# An antibody Fv against ThiS

The starting design was an antibody Fv of 234 residues, and it sat in no reliably predicted position on its target, the thiamine biosynthesis protein ThiS from Bacillales. All structures and binding outcomes here were predicted by a computer model, and none was measured.

Target sequence: MQVLINGVTMTIPIDTNTVVQLLEHLKLNKELAIVEVNQVILQPEERDNTPIKEQDKIEIVQFVGGG

Starting design: VH: QVQLVQSGAEVKKPGSSVKVSCKASGGTSKNFYVSWVRQAPGQGLEYLGYIVPPYDIARYNQKFKGRVTITADKSTSTAYMELSSLRSEDTAVYYCARRDTDVTTGSVSDYWGQGTMVTVSS VL: DVVMTQSPLSLPVTLGQPASISCRSSQSLDDEKKPSILYWFQQRPGQSPRRLIYKISIRDSGVPDRFSGSGSGTDFTLKISRVEAEDVGVYYCMQENIESGTFGQGTKLEIK

Here is the predicted structure of the unmutated complex.
Amino acid sequence: MQVLINGVTMTIPIDTNTVVQLLEHLKLNKELAIVEVNQVILQPEERDNTPIKEQDKIEIVQFVGGG
Amino acid sequence: QVQLVQSGAEVKKPGSSVKVSCKASGGTSKNFYVSWVRQAPGQGLEYLGYIVPPYDIARYNQKFKGRVTITADKSTSTAYMELSSLRSEDTAVYYCARRDTDVTTGSVSDYWGQGTMVTVSS
Amino acid sequence: DVVMTQSPLSLPVTLGQPASISCRSSQSLDDEKKPSILYWFQQRPGQSPRRLIYKISIRDSGVPDRFSGSGSGTDFTLKISRVEAEDVGVYYCMQENIESGTFGQGTKLEIK
Repeated sequence: MQVLINGVTMTIPIDTNTVVQLLEHLKLNKELAIVEVNQVILQPEERDNTPIKEQDKIEIVQFVGGG
Repeated sequence: QVQLVQSGAEVKKPGSSVKVSCKASGGTSKNFYVSWVRQAPGQGLEYLGYIVPPYDIARYNQKFKGRVTITADKSTSTAYMELSSLRSEDTAVYYCARRDTDVTTGSVSDYWGQGTMVTVSS
Repeated sequence: DVVMTQSPLSLPVTLGQPASISCRSSQSLDDEKKPSILYWFQQRPGQSPRRLIYKISIRDSGVPDRFSGSGSGTDFTLKISRVEAEDVGVYYCMQENIESGTFGQGTKLEIK
């Protein structure tokens, strides 16, 4: 499955079905990330239930030191 | 690679406001955040807050609640910090710091502006 | 409010000798859901601050390997294995785990 992450087309596993699973695949800490899917900023509690589809546009800001 | 250039020094009267700019050049990432830090003469560093410009999300140190506003203009790659109701104890050098994160490569970068002296005197 | 307390506040060191700076937080920075977010910064005389260490122990790019960070919970340490003349300045720890970020009061490193 191909998605656009921070402007870069990436191939991710076909069984990556949710934003939380995507963050795990990318080895990102969900407590330190802001995620936008198709121009909608997700609250942390929405990430478990937000599906990922082919060609979704995903923007991620990962805090290295939080803020 | 990324350079942060801040606006020039300012002299202000108590009760007025100051707005410091921080312009980035050389960066290609849009996934970053900008923090503001100040340092009173002869003293340590104090955190003011941050902004995530792609999403216009800002968070503030509660010590400055209601007096500090952090904004960004994405078209000019410029972040702003405005401090209102100035007092003499607000006399300090104000720094911006930018943190770029590239989640596709894992790269992390930390860039600082040159600082902006703000003097509050009657 | 999280208070970061550094010791010593003044650290005279002989060139080529090791230096150690302690930083203690008023609350544990341990969190089951995220890594501890503790930084070390260096500010050379007349310059902007520079980050040396993030996530307790990871050196930023271009930081010499004589700098190392360690610690957990409430106790954190920055070590310089061999102090060089260019290391003169003020060192700050900073946490960002709890509320807004908080700096320690600084440790001034001098060559004696």

Residues are numbered sequentially along each chain, without an antibody numbering scheme. Each mutant was built on the best design up to that point, called the current lead, and compared with it.

## The CDR loops and adjacent framework

The first mutant combined heavy-chain N31V/T101H, replacing an amide in CDR-H1 with a branched hydrophobic side chain and a small hydroxyl residue in CDR-H3 with a ring. As everywhere in the starting design, the old residues had no assignable partners. Predicted affinity decreased. The mutant's placement was also uncertain, so contacts could not explain the loss.

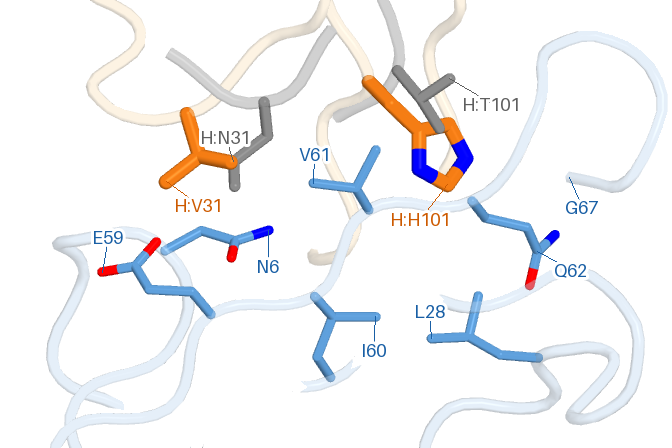
Heavy-chain N31V/T101H near target N6, L28 and E59 to Q62, with old side chains in gray, new ones in orange and target residues in blue. Here and below, any dashes link polar atoms that lie close in one sampled model; some don't hold up in repeat predictions, and the text doesn't count them.

Heavy-chain Y33I and light-chain Y39N took a tyrosine out of the first CDR of each chain. This mutant scored below the current lead and had no dependable pose. Tyrosine offers both a broad ring and a hydroxyl, and losing those at either site may have cost useful binding surface.

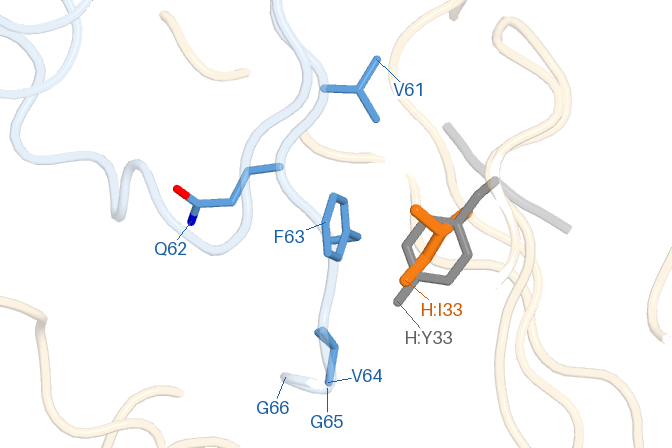
Heavy-chain Y33I beside the target stretch from V61 to G66.

In CDR-H1, heavy-chain K30R/N31H kept a positive charge at one position and put an imidazole at the next. Predicted affinity was about the same, and the edits were not kept. Both preserved polar character, and the Fv's orientation stayed unresolved.

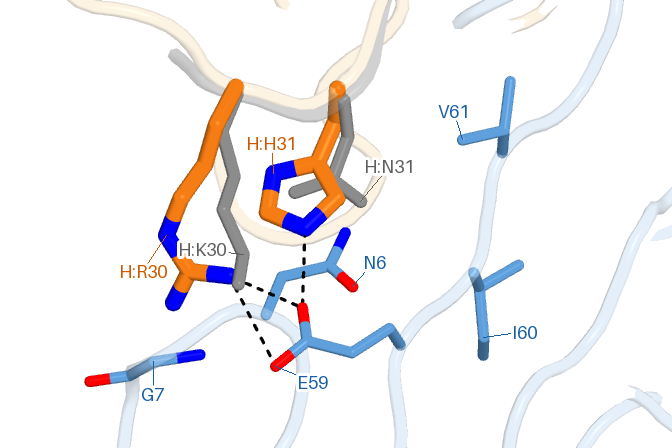
Heavy-chain K30R/N31H with target N6, G7 and E59 to V61.

Light-chain I37E/E96Q added an acid at a hydrophobic position in CDR-L1 and neutralized one in CDR-L3. The pair was predicted to impair binding. No trustworthy complex emerged to show whether the lost hydrocarbon or the relocated charge mattered more.

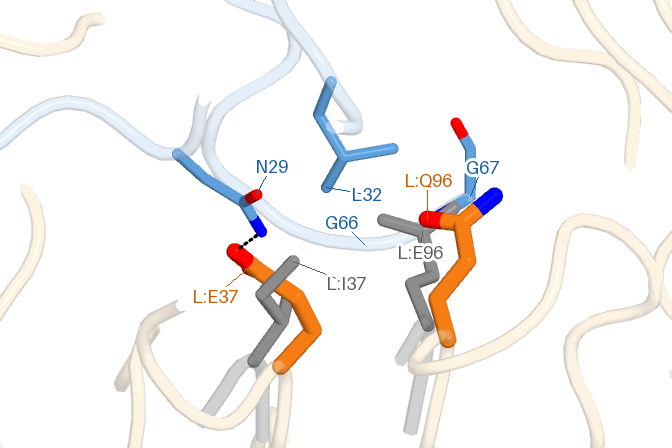
Light-chain I37E/E96Q near target N29, L32, G66 and G67, with the old binder laid onto the new pose.

Heavy-chain K30Y/F32V exchanged a charge for an aromatic ring in CDR-H1 and reduced a nearby ring to valine. Predicted affinity was lower. Moving the bulk could have altered the loop's shape, although the pose was too uncertain to support a firm explanation.

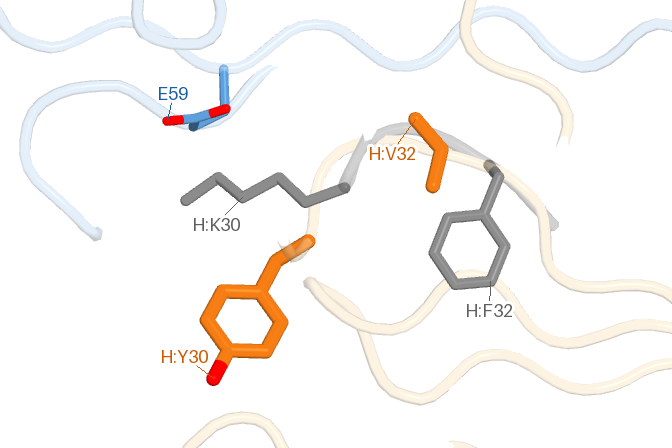
Heavy-chain K30Y/F32V with target E59.

Heavy-chain T104S removed a methyl group in CDR-H3, while light-chain Y54H gave a framework position a smaller, more polar ring. The mutant scored below the current lead, again without a settled placement. Both edits reduced nonpolar surface, a possible cause that could not be assigned to either alone.

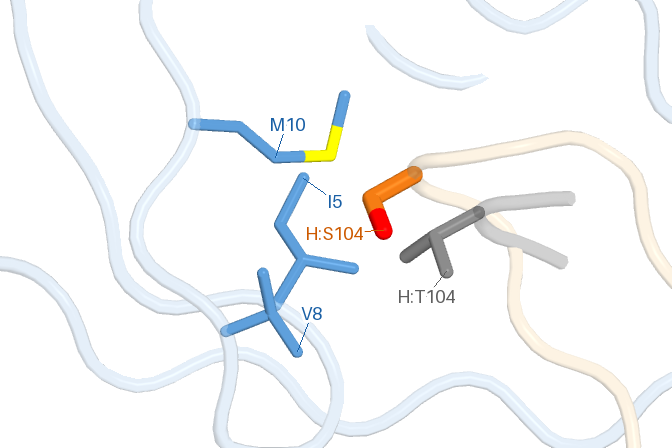
Heavy-chain T104S beside target I5, V8 and M10.

Light-chain K33D/K34Y replaced adjacent CDR-L1 lysines with an acid and an aromatic residue. Predicted affinity was essentially unchanged, and the current lead stayed. The pose remained undefined, but tolerance of such a shift in charge suggested that these lysines contributed little at this stage.

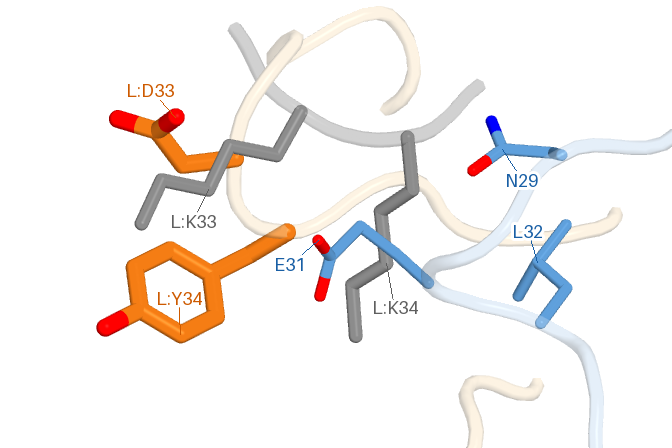
Light-chain K33D/K34Y with target N29, E31 and L32.

Light-chain P35D/K55E introduced acids in place of a rigid proline in CDR-L1 and a lysine in CDR-L2. It scored about level with the current lead and was set aside. Here too, a more negative light chain left the Fv without a clear position on ThiS.

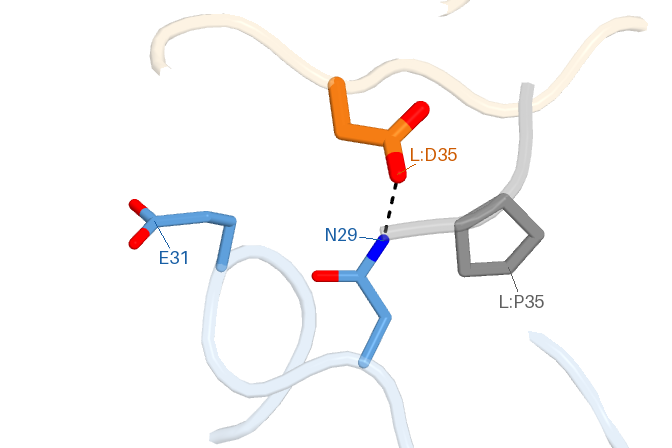
Light-chain P35D near target N29 and E31, with the old binder superimposed on the new pose.

## The heavy-chain loops and CDR-L1

Heavy-chain N31H and light-chain K34Y brought together two edits previously tried with other partners, placing a ring in the first CDR of each chain. Predicted affinity held steady and the binding mode was still unclear, so the starting design remained the current lead.

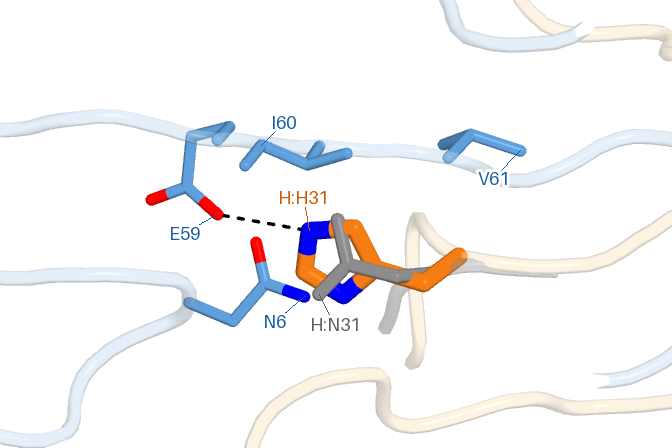
Heavy-chain N31H with target N6, E59, I60 and V61.

Heavy-chain N31H/Y55F paired the same histidine with removal of a tyrosine hydroxyl in CDR-H2. Predicted affinity increased, and this mutant became the current lead. The Fv now had a well-defined pose. Heavy-chain H31 hydrogen-bonded to target N6 and E59 and lay against N6 and V61. Heavy-chain F55 nestled among target I34, I41 and V61, also touching E36 and E59.

That patch, formed mostly by strands, plausibly suited phenylalanine because the ring could cover hydrophobic side chains without burying a hydroxyl. N31H had brought no gain in its earlier pairings, which pointed toward Y55F or the combination, but Y55F was never tested alone.

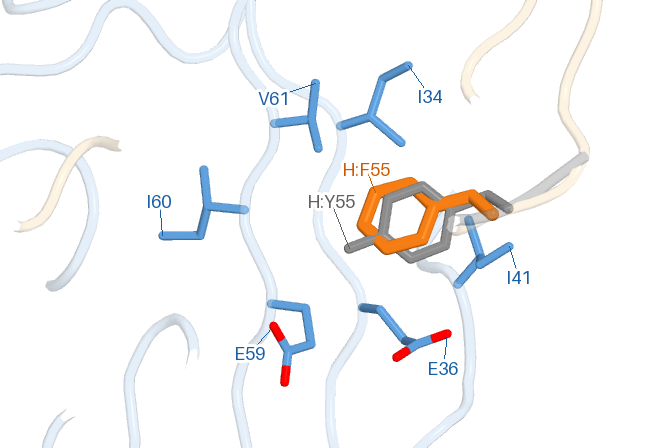
Heavy-chain Y55F among target I34, E36, I41, E59 and V61.

Heavy-chain Y50W enlarged a CDR-H2 ring that rested on target F63, and light-chain K33N shortened a residue that only grazed target E31. Predicted affinity was about the same, so neither edit was carried forward. Heavy-chain W50 reached target I34 as well as F63, light-chain N33 still just brushed E31, and light-chain I98 picked up a contact with target L32. The added contacts did not translate into a predicted benefit.

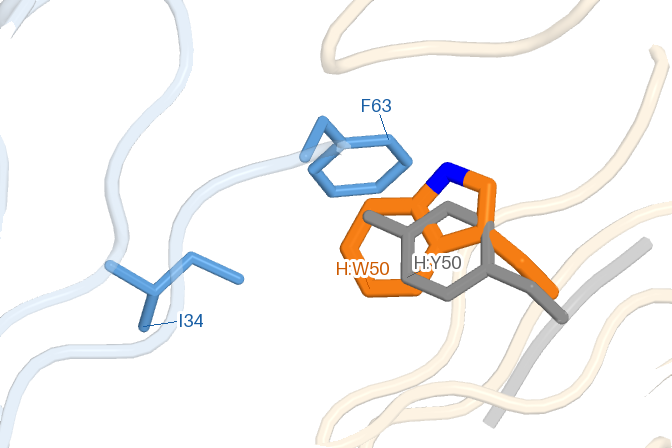
Heavy-chain Y50W with target I34 and F63.

Heavy-chain Y33E/T104Y altered CDR-H1 and CDR-H3. The old tyrosine lay against target F63 and hydrogen-bonded to its backbone, while the threonine touched target I5 and V8. The edits were predicted to impair binding, and the Fv lost its defined pose. A carboxylate was probably a poor substitute for a ring beside target F63, and tyrosine may have been too bulky at heavy-chain 104. Either could have been responsible.

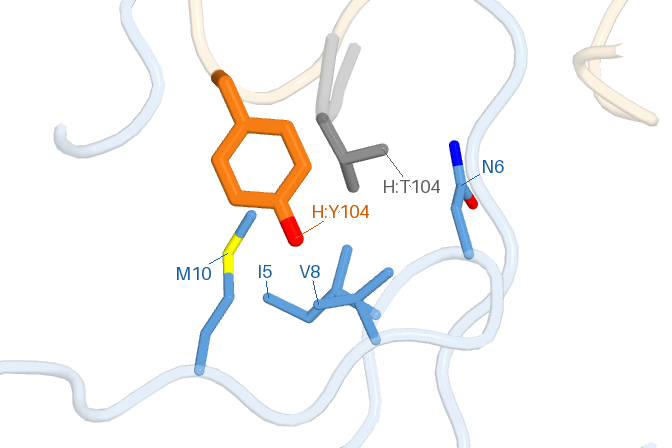
Heavy-chain T104Y beside target I5, N6, V8 and M10.

## Around target E31, E59 and V64

Heavy-chain P54I changed a CDR-H2 proline with no consistent target contact, and light-chain K55H replaced a lysine that leaned on target V64. The mutant scored above the current lead, and both edits were kept. Heavy-chain I54 only skimmed target E59 and V61, light-chain H55 had no stable partner, and light-chain I98 lost its contact with target F63. These contacts did not account for the gain. Replacing the proline might have let CDR-H2 sit more comfortably, but the two edits were not separated.

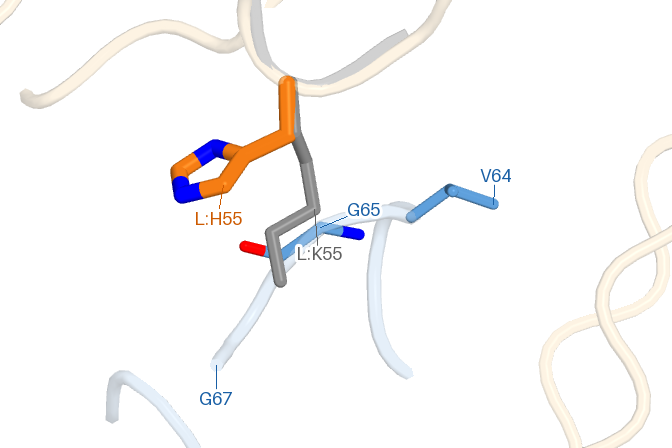
Light-chain K55H with target V64, G65 and G67.

Heavy-chain I54K and light-chain I37E each put a charge in place of an isoleucine. The former isoleucine had lightly touched target E59 and V61, and the latter had rested against target L32. Predicted affinity decreased. Heavy-chain K54 formed a salt bridge with target E59, and light-chain E37 hydrogen-bonded to target N29 while still touching L32, but light-chain P35 lost its contact with L32.

The new polar bonds may not have repaid the lost packing and the cost of drawing charges out of water. Both mutants containing light-chain I37E had lower predicted affinity, which cast suspicion on that edit without isolating it.

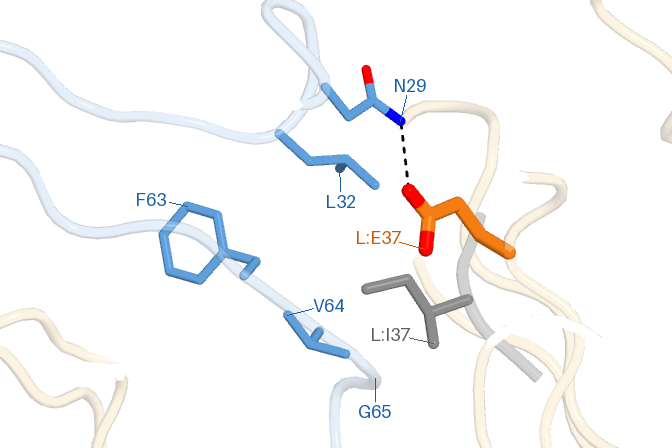
Light-chain I37E near target N29, L32 and F63 to G65.

Heavy-chain R99T shortened a CDR-H3 arginine that had no persistent target partner, and light-chain K33S replaced the lysine at the fringe of target E31. Predicted affinity was higher, making this mutant the current lead. Heavy-chain T99 made glancing contact with target V64, and light-chain S33 settled against E31. Smaller side chains may have allowed a closer fit. Removing the light-chain lysine had not helped in the mutants carrying K33D or K33N, so the gain could have come from serine specifically, from R99T or from both.

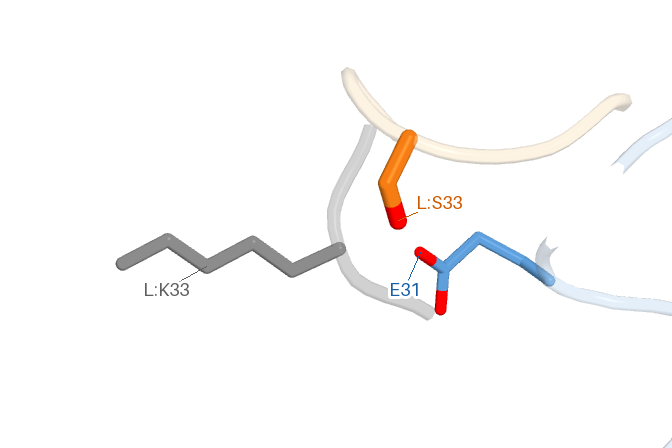
Light-chain K33S beside target E31.

## The whole interface

That last mutant was the best design overall and scored far above the start, with a confidently predicted interface. It carried heavy-chain N31H/P54I/Y55F/R99T and light-chain K33S/K55H.

Final design: VH: QVQLVQSGAEVKKPGSSVKVSCKASGGTSKHFYVSWVRQAPGQGLEYLGYIVPIFDIARYNQKFKGRVTITADKSTSTAYMELSSLRSEDTAVYYCARTDTDVTTGSVSDYWGQGTMVTVSS VL: DVVMTQSPLSLPVTLGQPASISCRSSQSLDDESKPSILYWFQQRPGQSPRRLIYHISIRDSGVPDRFSGSGSGTDFTLKISRVEAEDVGVYYCMQENIESGTFGQGTKLEIK

The heavy chain covered the target's strands and the loop residue F63, while the light chain met E31, L32 and the C-terminal tail from V64 to G66. Some contacts had shifted along the way. Light-chain H55 now touched target V64 and hydrogen-bonded to its backbone, heavy-chain Y33 bonded to the backbone of V64 instead of F63, and heavy-chain T104 lay against target M10.

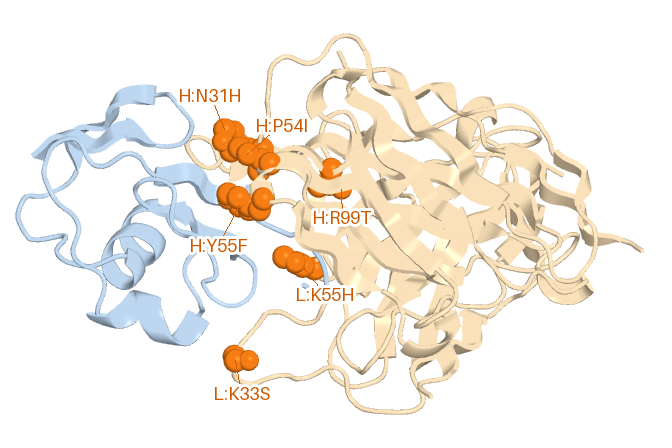
The final complex, with the target in pale blue, the binder in pale orange and side chains that differ from the start as orange spheres.

## What ThiS wants from a binder

The predictions favored hydrophobic cover for target I34, I41 and V61, supplied by heavy-chain F55 with V52 and I57. Beside this patch, heavy-chain H31 provided a hydrogen-bonding ring for target N6 and E59. The aromatic heavy-chain Y33 and Y50 met target F63, while the compact heavy-chain V103 fitted against target L28 and I60, and T104 against M10.

Along the tail, the favored design used polar side chains to bond to the target's backbone: heavy-chain T101 to Q62, heavy-chain Y33 and light-chain H55 to V64, light-chain Y39 to G65, and light-chain E96 to G66. Nonpolar light-chain P35 and I37 rested on target L32 and G65, respectively. Small residues at heavy-chain 99 and light-chain 33 were favored together, as were heavy-chain I54 and light-chain H55.

Because every edit came with a partner, the cautions remained tentative. The predictions favored keeping the tyrosines at heavy-chain 33 and light-chain 39 and 54, and the threonines at heavy-chain 101 and 104. They also favored avoiding charges at heavy-chain 54 and light-chain 37, even where these offered a new salt bridge or hydrogen bond.